# Nanobody replacements against a clostridial esterase/lipase

The target is a GDSL-type esterase/lipase family protein from Clostridium ljungdahlii: MFRDSLTDIGQWNELLNNPYILNRGISGDNTSGALNRLSEVIKLKPRKIFIMIGINDIGKGLSTNEITKNYSKILGRIKKDLPNTIIYVESVLPINKDLFKTNTSEKQIIDLNISLNKLCKSLSVQYIDLYHLFTLPNENKLSYKYTVSGLHINGDGYRVWRDALKPYLQ

The starting nanobody, numbered sequentially along its chain, is: QVQLQESGGGLVQPGGSLRLSCAASGDISGLTQSGWYRQSPGKQRELVATILSSGGTVHVYSVKGRFTISRENAKNAWYLQMNSLKPEDTGVYYCHAAQAGEPASWGQGTQVTVSS

The two are predicted to dock like this:
């Protein structure tokens, strides 16, 4: 899984060449699951935390407001318990509904990303716009170049992702 | 919505340089991306380089080390310095502006032709 799942630590360490990055996701993870497991992340005292979750929340029917409230709890807890940790929120990636059959709409993803950008500004948390790196020009659709399934990112997509994160790694 | 206008394209020999400019009609401080795409003959429009809101830059592999993107907030503009140009860099270059939740804004495009 590339979206809301644990990325293989070996893969990200190799791609980013940075041993201080901890990627803590679980396949099918959502904001409630992340909140429940946050104590485990906090115990590791990471210097930087990168967060991308929300597509599974949308799929479970949570509204933008509900997901944003959960994000606020997660970010607030990290800021309180880890005041020296730099937090980066990555936008939820687009999907390609030509390839991926789902009731999730492109608008739900867009609305969530608006809300996350606003929340990050209000909390002085950095927001990384990955969404527009992966869309087709003039569309809100995940580019066929970066996916076979319409949801999961392929190797070319991972390289774009890696390059977008590099400025924030050291 | 922000209106975008490219300039600086043209005909250049292999190994040459060009600097593209993108002028925006308004304040660019809220953009989450300020970038450049290109459309080569017979291909789809693709990302070349972009600047993220936190200042990080992304360049696609084929242009790394040769192209440099920069931005001047005071002038509502960003630029693409293209060095060591190759024939495969030929195409129409579009400036691109994105903001979370908004449709992207595009310029009209400027032609870059690398030919001996």
């Amino acid at each position: 899984m590339f979206r809301d799942s644990l990325t293989d630590i070996g893969q990200w360490n190799e791609l980013l060449n940075n041993p201080y990055i901890l990627n803590r996701g679980i396949s099918g993870d959502n904001t409630s699951g992340a909140l429940n497991r946050l104590s485990e992340v906090i115990k590791l005292k990471p210097r930087k935390i990168f967060i991308m979750i929300g597509i599974n929340d949308i799929g479970k029917g949570l509204s933008t407001n509900e997901i944003t409230k959960n994000y606020s709890k997660i970010l607030g807890r990290i800021k309180k318990d880890l005041p020296n940790t730099i937090i980066y929120v990555e936008s939820v990636l687009p999907i390609n509904k030509d390839l991926f059959k789902t009731n999730t709409s492109e608008k739900q993803i867009i609305d969530l990303n608006i809300s996350l950008n606003k929340l990050c500004k209000s909390l002085s948390v950095q927001y990384i716009d990955l969404y527009h790196l992966f869309t087709l020009p003039n569309e809100n659709k995940l580019s066929y170049k970066y996916t076979v399934s319409g949801l999961h990112i392929n190797g070319d997509g991972y390289r774009v992702w890696r390059d977008a994160l590099k400025p924030y790694l050291q | 919505q922000v209106q975008l206008q490219e300039s600086g394209g043209g005909l250049v020999q292999p190994g040459g340089s060009l600097r593209l400019s993108c002028a925006a009609s308004g304040d660019i401080s809220g953009l989450t991306q300020s970038g450049w795409y290109r459309q080569s003959p017979g291909k789809q429009r693709e990302l070349v380089a972009t600047i993220l809101s936190s200042g990080g830059t992304v360049h696609v592999y084929s242009v790394k080390g040769r192209f440099t993107i920069s931005r001047e907030n005071a002038k509502n503009a960003w630029y693409l310095q293209m060095n060591s140009l190759k024939p495969e860099d030929t195409g129409v270059y579009y400036c691109h502006a994105a903001q979370a939740g908004e449709p992207a804004s595009w310029g009209q495009g400027t032609q870059v032709t690398v030919s001996s």

All structures and changes in binding here are computed, not measured.

## Ser54→Tyr and Gly101→Val

Problem: The binder's Ser54, in CDR2, hydrogen-bonds to the target's Tyr168, while Gly101, in CDR3, grazes the target's Ile110 and Ile114. How does a variant with Tyr54 and Val101 fare in prediction?

Solution: It fares worse, so the starting sequence remains the working design. Tyr54 leaves Tyr168 for the target's Gln126, and Val101 makes little contact. The lost hydrogen bond may matter, but either replacement could be responsible.

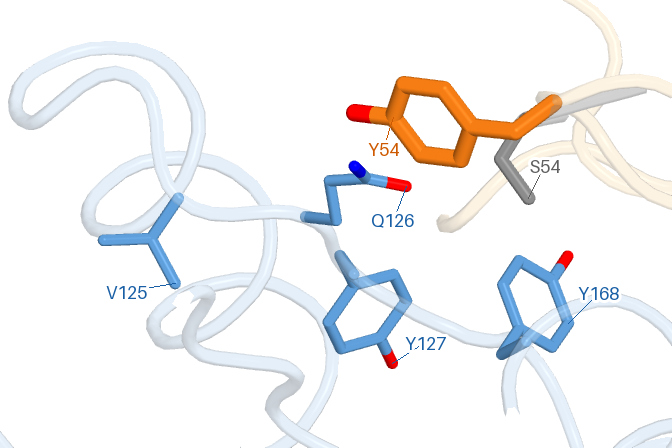
Ser54→Tyr near the target's Gln126 and Tyr168, with the old side chain gray, the new one orange and target residues blue. Each close-up shows one of several predicted models, with close polar atoms joined by dashes; the discussion ignores those that don't recur across predictions.

## Leu52→Tyr and Val58→Met

Problem: In CDR2, Leu52 rests on the target's Tyr168, and Val58 on its Asp163 and Ala164. What do Tyr52 and Met58 do to predicted affinity?

Solution: Nothing meaningful, and neither is kept. Tyr52 additionally reaches the target's Ile128, Leu133 and Ala164, but Met58 loses Ala164 and the binder's Gln33 leaves the target's His132. Gains and losses may cancel.

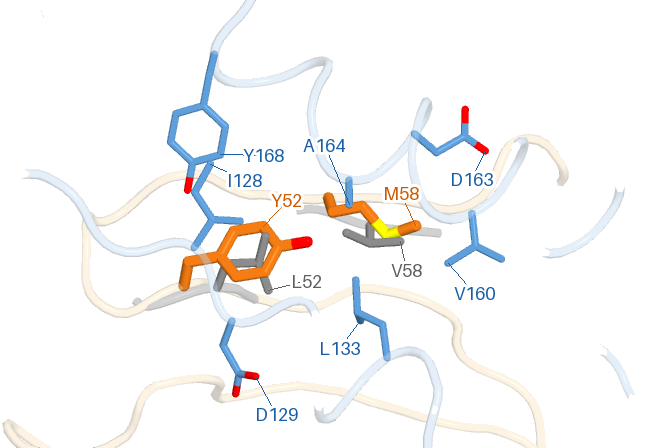
Leu52→Tyr and Val58→Met with the target's Ile128, Leu133, Asp163, Ala164 and Tyr168.

## Thr32→His and Ala98→Asn

Problem: Thr32, in CDR1, hydrogen-bonds to the target's Asp129, and Ala98, in CDR3, sits against its His132. Does the His32, Asn98 variant gain or lose predicted affinity?

Solution: It loses heavily, and no reliable bound structure emerges. Both new side chains are larger, so crowding at either position is plausible.

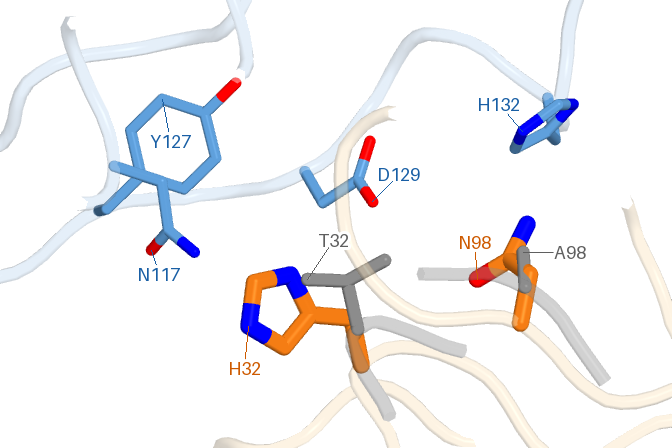
Thr32→His and Ala98→Asn beside the target's Asp129 and His132.

## Ser54→Arg

Problem: Ser54 both touches and hydrogen-bonds to the target's Tyr168. How does arginine here compare in prediction?

Solution: It fares about equally and is not adopted. Arg54 trades Tyr168 for the target's Gln126, suggesting that the serine's bond can be compensated for.

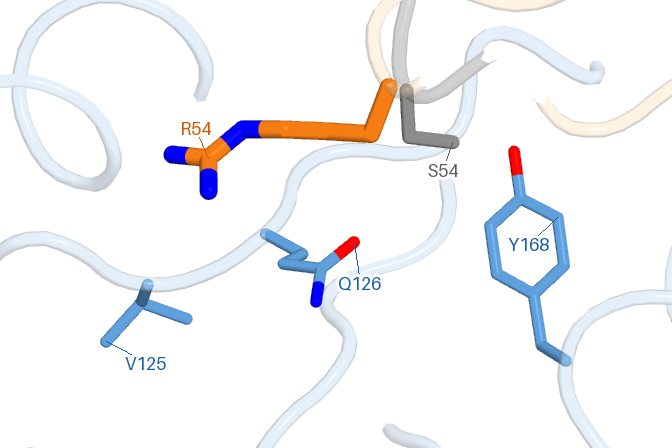
Ser54→Arg near the target's Gln126 and Tyr168.

## Leu52→Phe

Problem: Leu52 touches only the target's Tyr168. What does phenylalanine do to predicted affinity?

Solution: It raises it, and Phe52 enters the working design. The ring contacts the target's Ile128, Asp129, Leu133, Ala164 and Tyr168, probably filling a mostly hydrophobic hollow that leucine leaves partly empty. The binder's Gly56 also gains a backbone hydrogen bond to Tyr168.

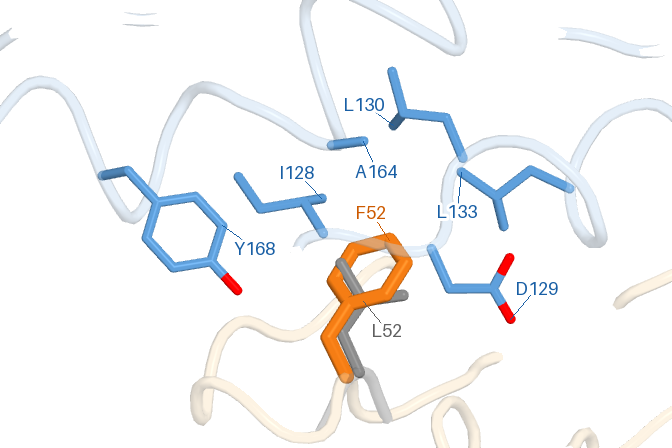
Leu52→Phe among the target's Ile128, Asp129, Leu133, Ala164 and Tyr168.

## Ala98→Gly

Problem: Ala98 lies against the target's His132. Does glycine gain or lose predicted affinity?

Solution: Neither, so alanine stays. Gly98 only brushes the target's Asp129 and His132. The binder's Gln33 gains a hydrogen bond to Asp129, while its Trp106 loses one to the target's Asn138. The methyl group seems dispensable.

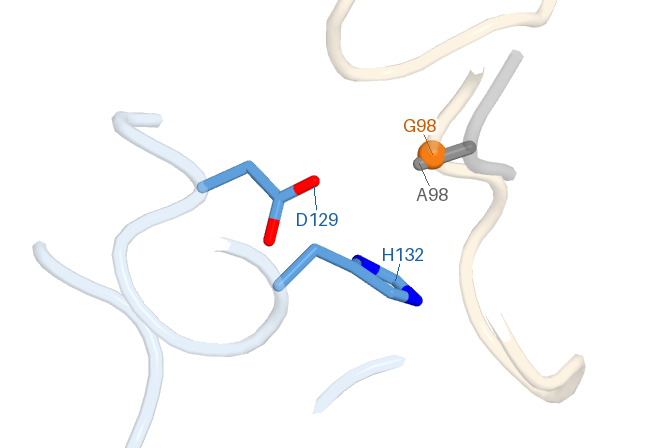
Ala98→Gly beside the target's Asp129 and His132.

## Thr32→Ala

Problem: Thr32 touches the target's Tyr127 and hydrogen-bonds to its Asp129. How does alanine fare in prediction against the working design?

Solution: It fares far worse, with no trustworthy placement on the target. Alanine lacks the hydroxyl that bonds to the carboxylate, so that bond is probably an anchor.

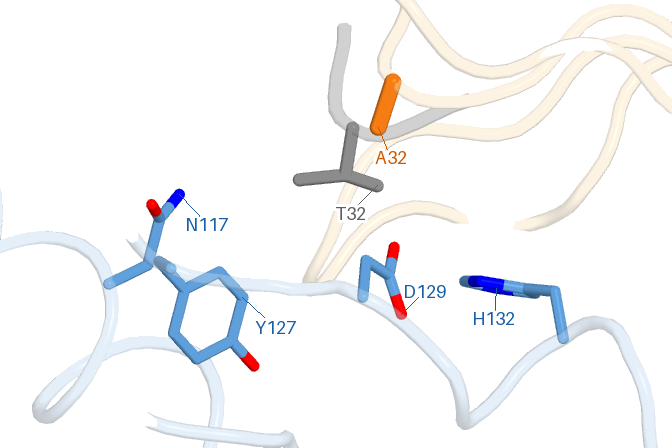
Thr32→Ala near the target's Tyr127 and Asp129.

## Phe52→Tyr and Gly56→Phe

Problem: Phe52 occupies the hollow by the target's Leu133, and Gly56 bonds through its backbone to the target's Tyr168. What do Tyr52 and Phe56 do to predicted affinity?

Solution: They lower it sharply, leaving the binding mode uncertain. A ring at 56 may not fit, or the hydroxyl at 52 may be awkward, although the earlier Tyr52 variant matched the starting design.

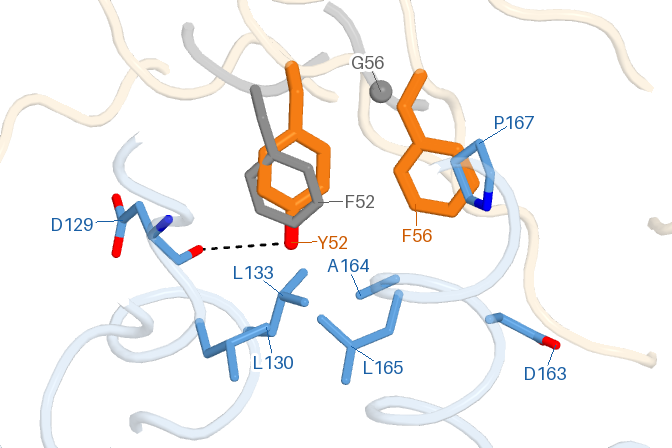
Phe52→Tyr and Gly56→Phe near the target's Leu133, Ala164 and Pro167.

## Phe52→Tyr and Ala98→Val

Problem: Phe52 spans the target's Ile128, Leu133 and Tyr168, and Ala98 meets its His132. Does the Tyr52, Val98 variant gain or lose predicted affinity?

Solution: It loses a great deal and has no dependable modelled complex. Branched valine may crowd His132, but Tyr52 is never tested alone, so its share is unknown.

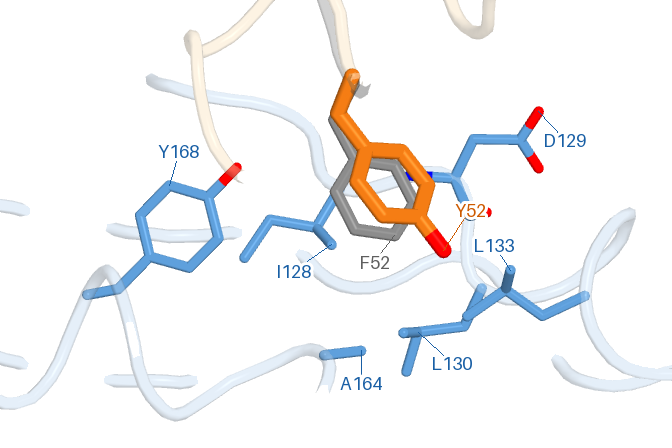
Phe52→Tyr, laid onto the working design's pose, near the target's Ile128, Leu133 and Tyr168.

## Gly56→Asp and Thr57→Leu

Problem: In CDR2, Gly56 hydrogen-bonds to the target's Tyr168, while Thr57 skims its Asp163 and Pro167. How does the Asp56, Leu57 variant fare in prediction?

Solution: It fares about equally and is set aside. Asp56 touches and bonds to Tyr168, and Leu57 stays peripheral. The binder's Phe52 and Ser54 shed some packing, perhaps offsetting any benefit.

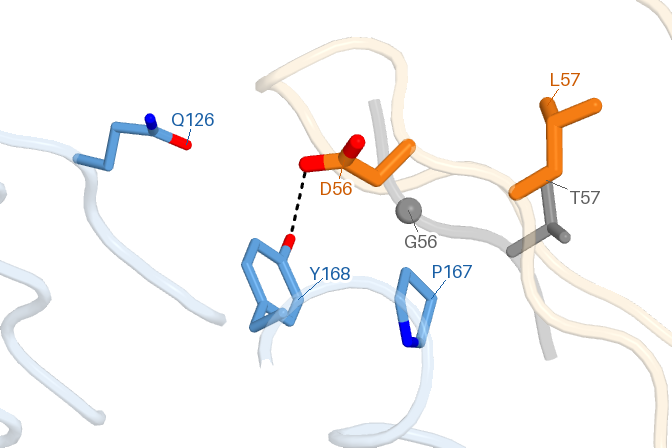
Gly56→Asp and Thr57→Leu near the target's Pro167 and Tyr168.

## Ala98→Asp

Problem: Ala98 touches the target's His132, close to its Asp129. What does aspartate do to predicted affinity?

Solution: It lowers it greatly, and the complex cannot be modelled with confidence. Crowding and repulsion from Asp129 are both plausible. A tight space would also fit the results with glycine, asparagine and valine.

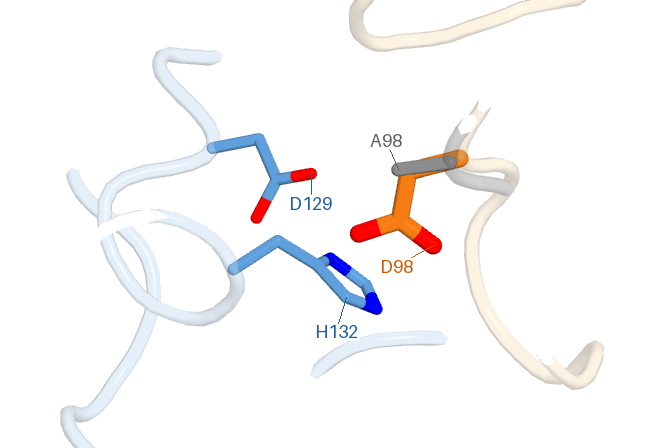
Ala98→Asp, laid onto the working design's pose, beside the target's Asp129 and His132.

## Phe52→Val and Ser54→Asp

Problem: Phe52 fills the hollow, while Ser54 touches the target's Gln126 and bonds to its Tyr168. Does the Val52, Asp54 variant gain or lose predicted affinity?

Solution: It loses by a wide margin. Asp54 preserves the hydrogen bond, but Val52 reaches only Tyr168. The emptied hollow is the likelier cause, though the added charge may contribute.

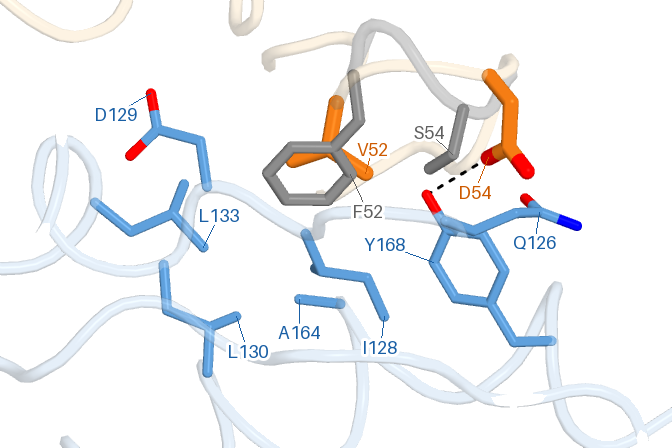
Phe52→Val and Ser54→Asp with the target's Gln126, Ile128, Leu133 and Tyr168.

## Phe52→Trp

Problem: Phe52 nestles among the target's Ile128, Asp129, Leu133, Ala164 and Tyr168. How does tryptophan fare in prediction?

Solution: It fares far worse. Trp52 bonds to the backbone of Asp129 but loses Ile128 and Tyr168, and the binder's Gln33 and Ser54 lose packing too. The double ring appears too large to seat properly.

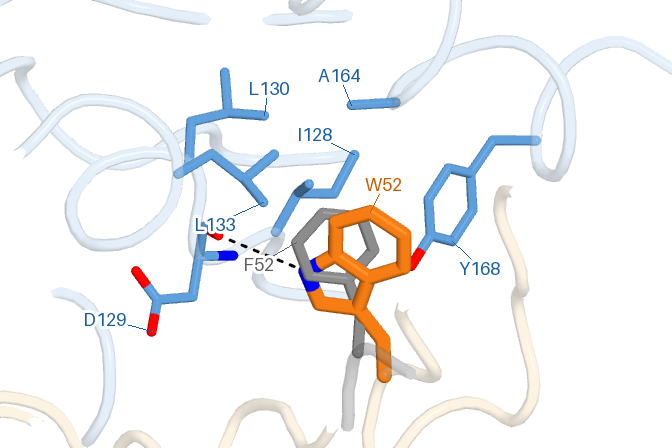
Phe52→Trp among the target's Ile128, Asp129, Leu133, Ala164 and Tyr168.

## Ala100→Thr and Gly101→Glu

Problem: In CDR3, Ala100 rests on the target's Ile114, and Gly101 grazes its Ile110 and Ile114. What do Thr100 and Glu101 do to predicted affinity?

Solution: They lower it. Thr100 adds the target's Asn113, Asn117 and Tyr127, and Glu101 lies against Ile114. Placing a charge on a hydrophobic surface, or losing glycine's flexibility, may outweigh the extra packing. The latter would also fit Val101, though neither is tested alone.

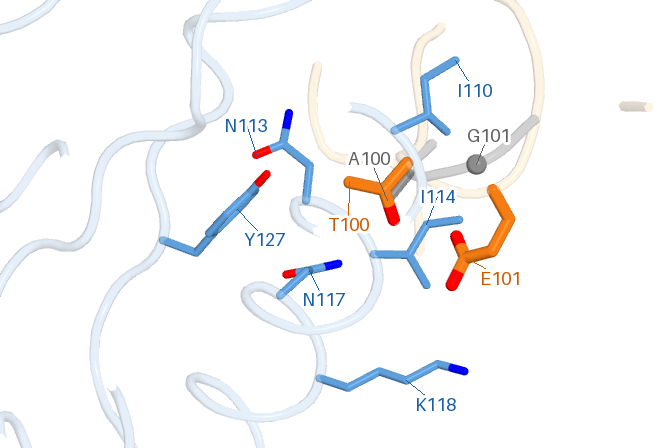
Ala100→Thr and Gly101→Glu near the target's Asn113, Ile114, Asn117 and Tyr127.

## Ser54→Lys

Problem: Ser54 contacts the target's Gln126 and hydrogen-bonds to its Tyr168. Does lysine gain or lose predicted affinity?

Solution: It loses affinity. Lys54 keeps only Gln126, and the binder's Gly56 also loses its bond to Tyr168, which new framework contacts apparently fail to offset. Arginine may have been tolerated because the design then had no Gly56 bond to lose.

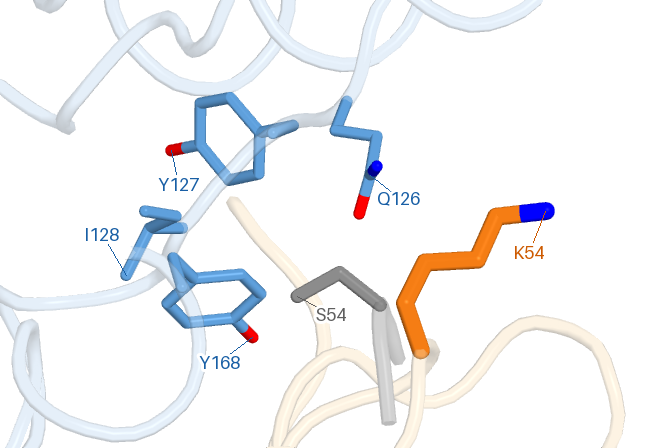
Ser54→Lys near the target's Gln126 and Tyr168.

## Thr57→Val and Ala100→Gln

Problem: Thr57 skims the target's Asp163 and Pro167, and Ala100 touches its Ile114. How does the Val57, Gln100 variant fare in prediction?

Solution: It fares better, and both replacements join the working design. Gln100 lies against the target's Asn113, Ile114, Asn117 and Tyr127, and hydrogen-bonds to Tyr127 and Asp129. The binder's Ser54 gains a bond to the Tyr127 backbone. Val57 hardly makes contact, so glutamine's reach and amide are the likelier explanation, though the pair is never separated.

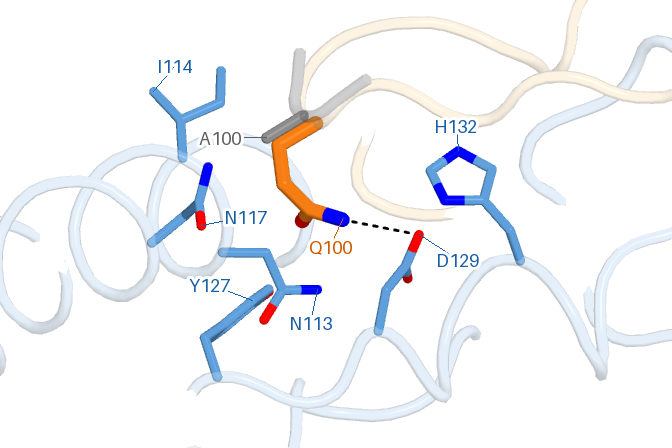
Ala100→Gln among the target's Asn113, Ile114, Asn117, Tyr127 and Asp129.

## Gln33→Leu

Problem: Gln33, in CDR1, touches the target's Asp129 and Leu133 and bonds to the Asp129 backbone. What does leucine do to predicted affinity?

Solution: Nothing meaningful, so glutamine stays. Leu33 keeps both contacts without the hydrogen bond, perhaps compensating through hydrophobic contact with Leu133.

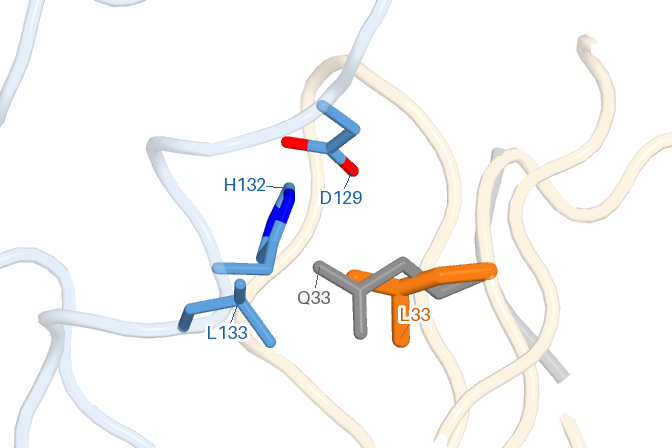
Gln33→Leu beside the target's Asp129, His132 and Leu133.

## What this target wants from a binder

The best design carries Leu52→Phe, Thr57→Val and Ala100→Gln. It has a confidently modelled interface and is predicted to bind far better than the start: QVQLQESGGGLVQPGGSLRLSCAASGDISGLTQSGWYRQSPGKQRELVATIFSSGGVVHVYSVKGRFTISRENAKNAWYLQMNSLKPEDTGVYYCHAAQQGEPASWGQGTQVTVSS

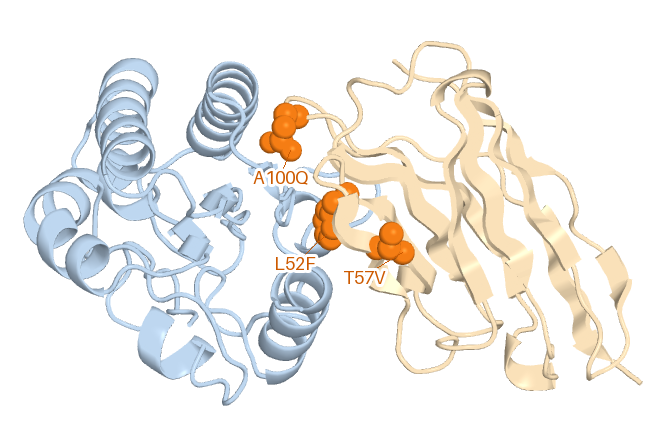
The final complex, with the target pale blue, the binder pale orange and side chains that differ from the start as orange spheres.

The predictions favor phenylalanine at binder position 52, in the hollow between the target's Ile128, Leu133, Ala164 and Tyr168. Leucine seems too small and tryptophan too large, and variants with valine or tyrosine bring no gain.

They also favor neutral hydrogen-bond donors around the target's Asp129: threonine at binder position 32 and, probably, glutamine at 100, which also bonds to the target's Tyr127. Beside the target's Tyr168, the binder's Ser54 and Gly56 supply further hydrogen bonds.

Binder position 98 appears to need alanine or glycine, and 101 is safest as glycine, while 33 and 57 look more forgiving. The predictions argue against removing the hydroxyl at 32, placing lysine at 54, or putting bulk or negative charge at 98.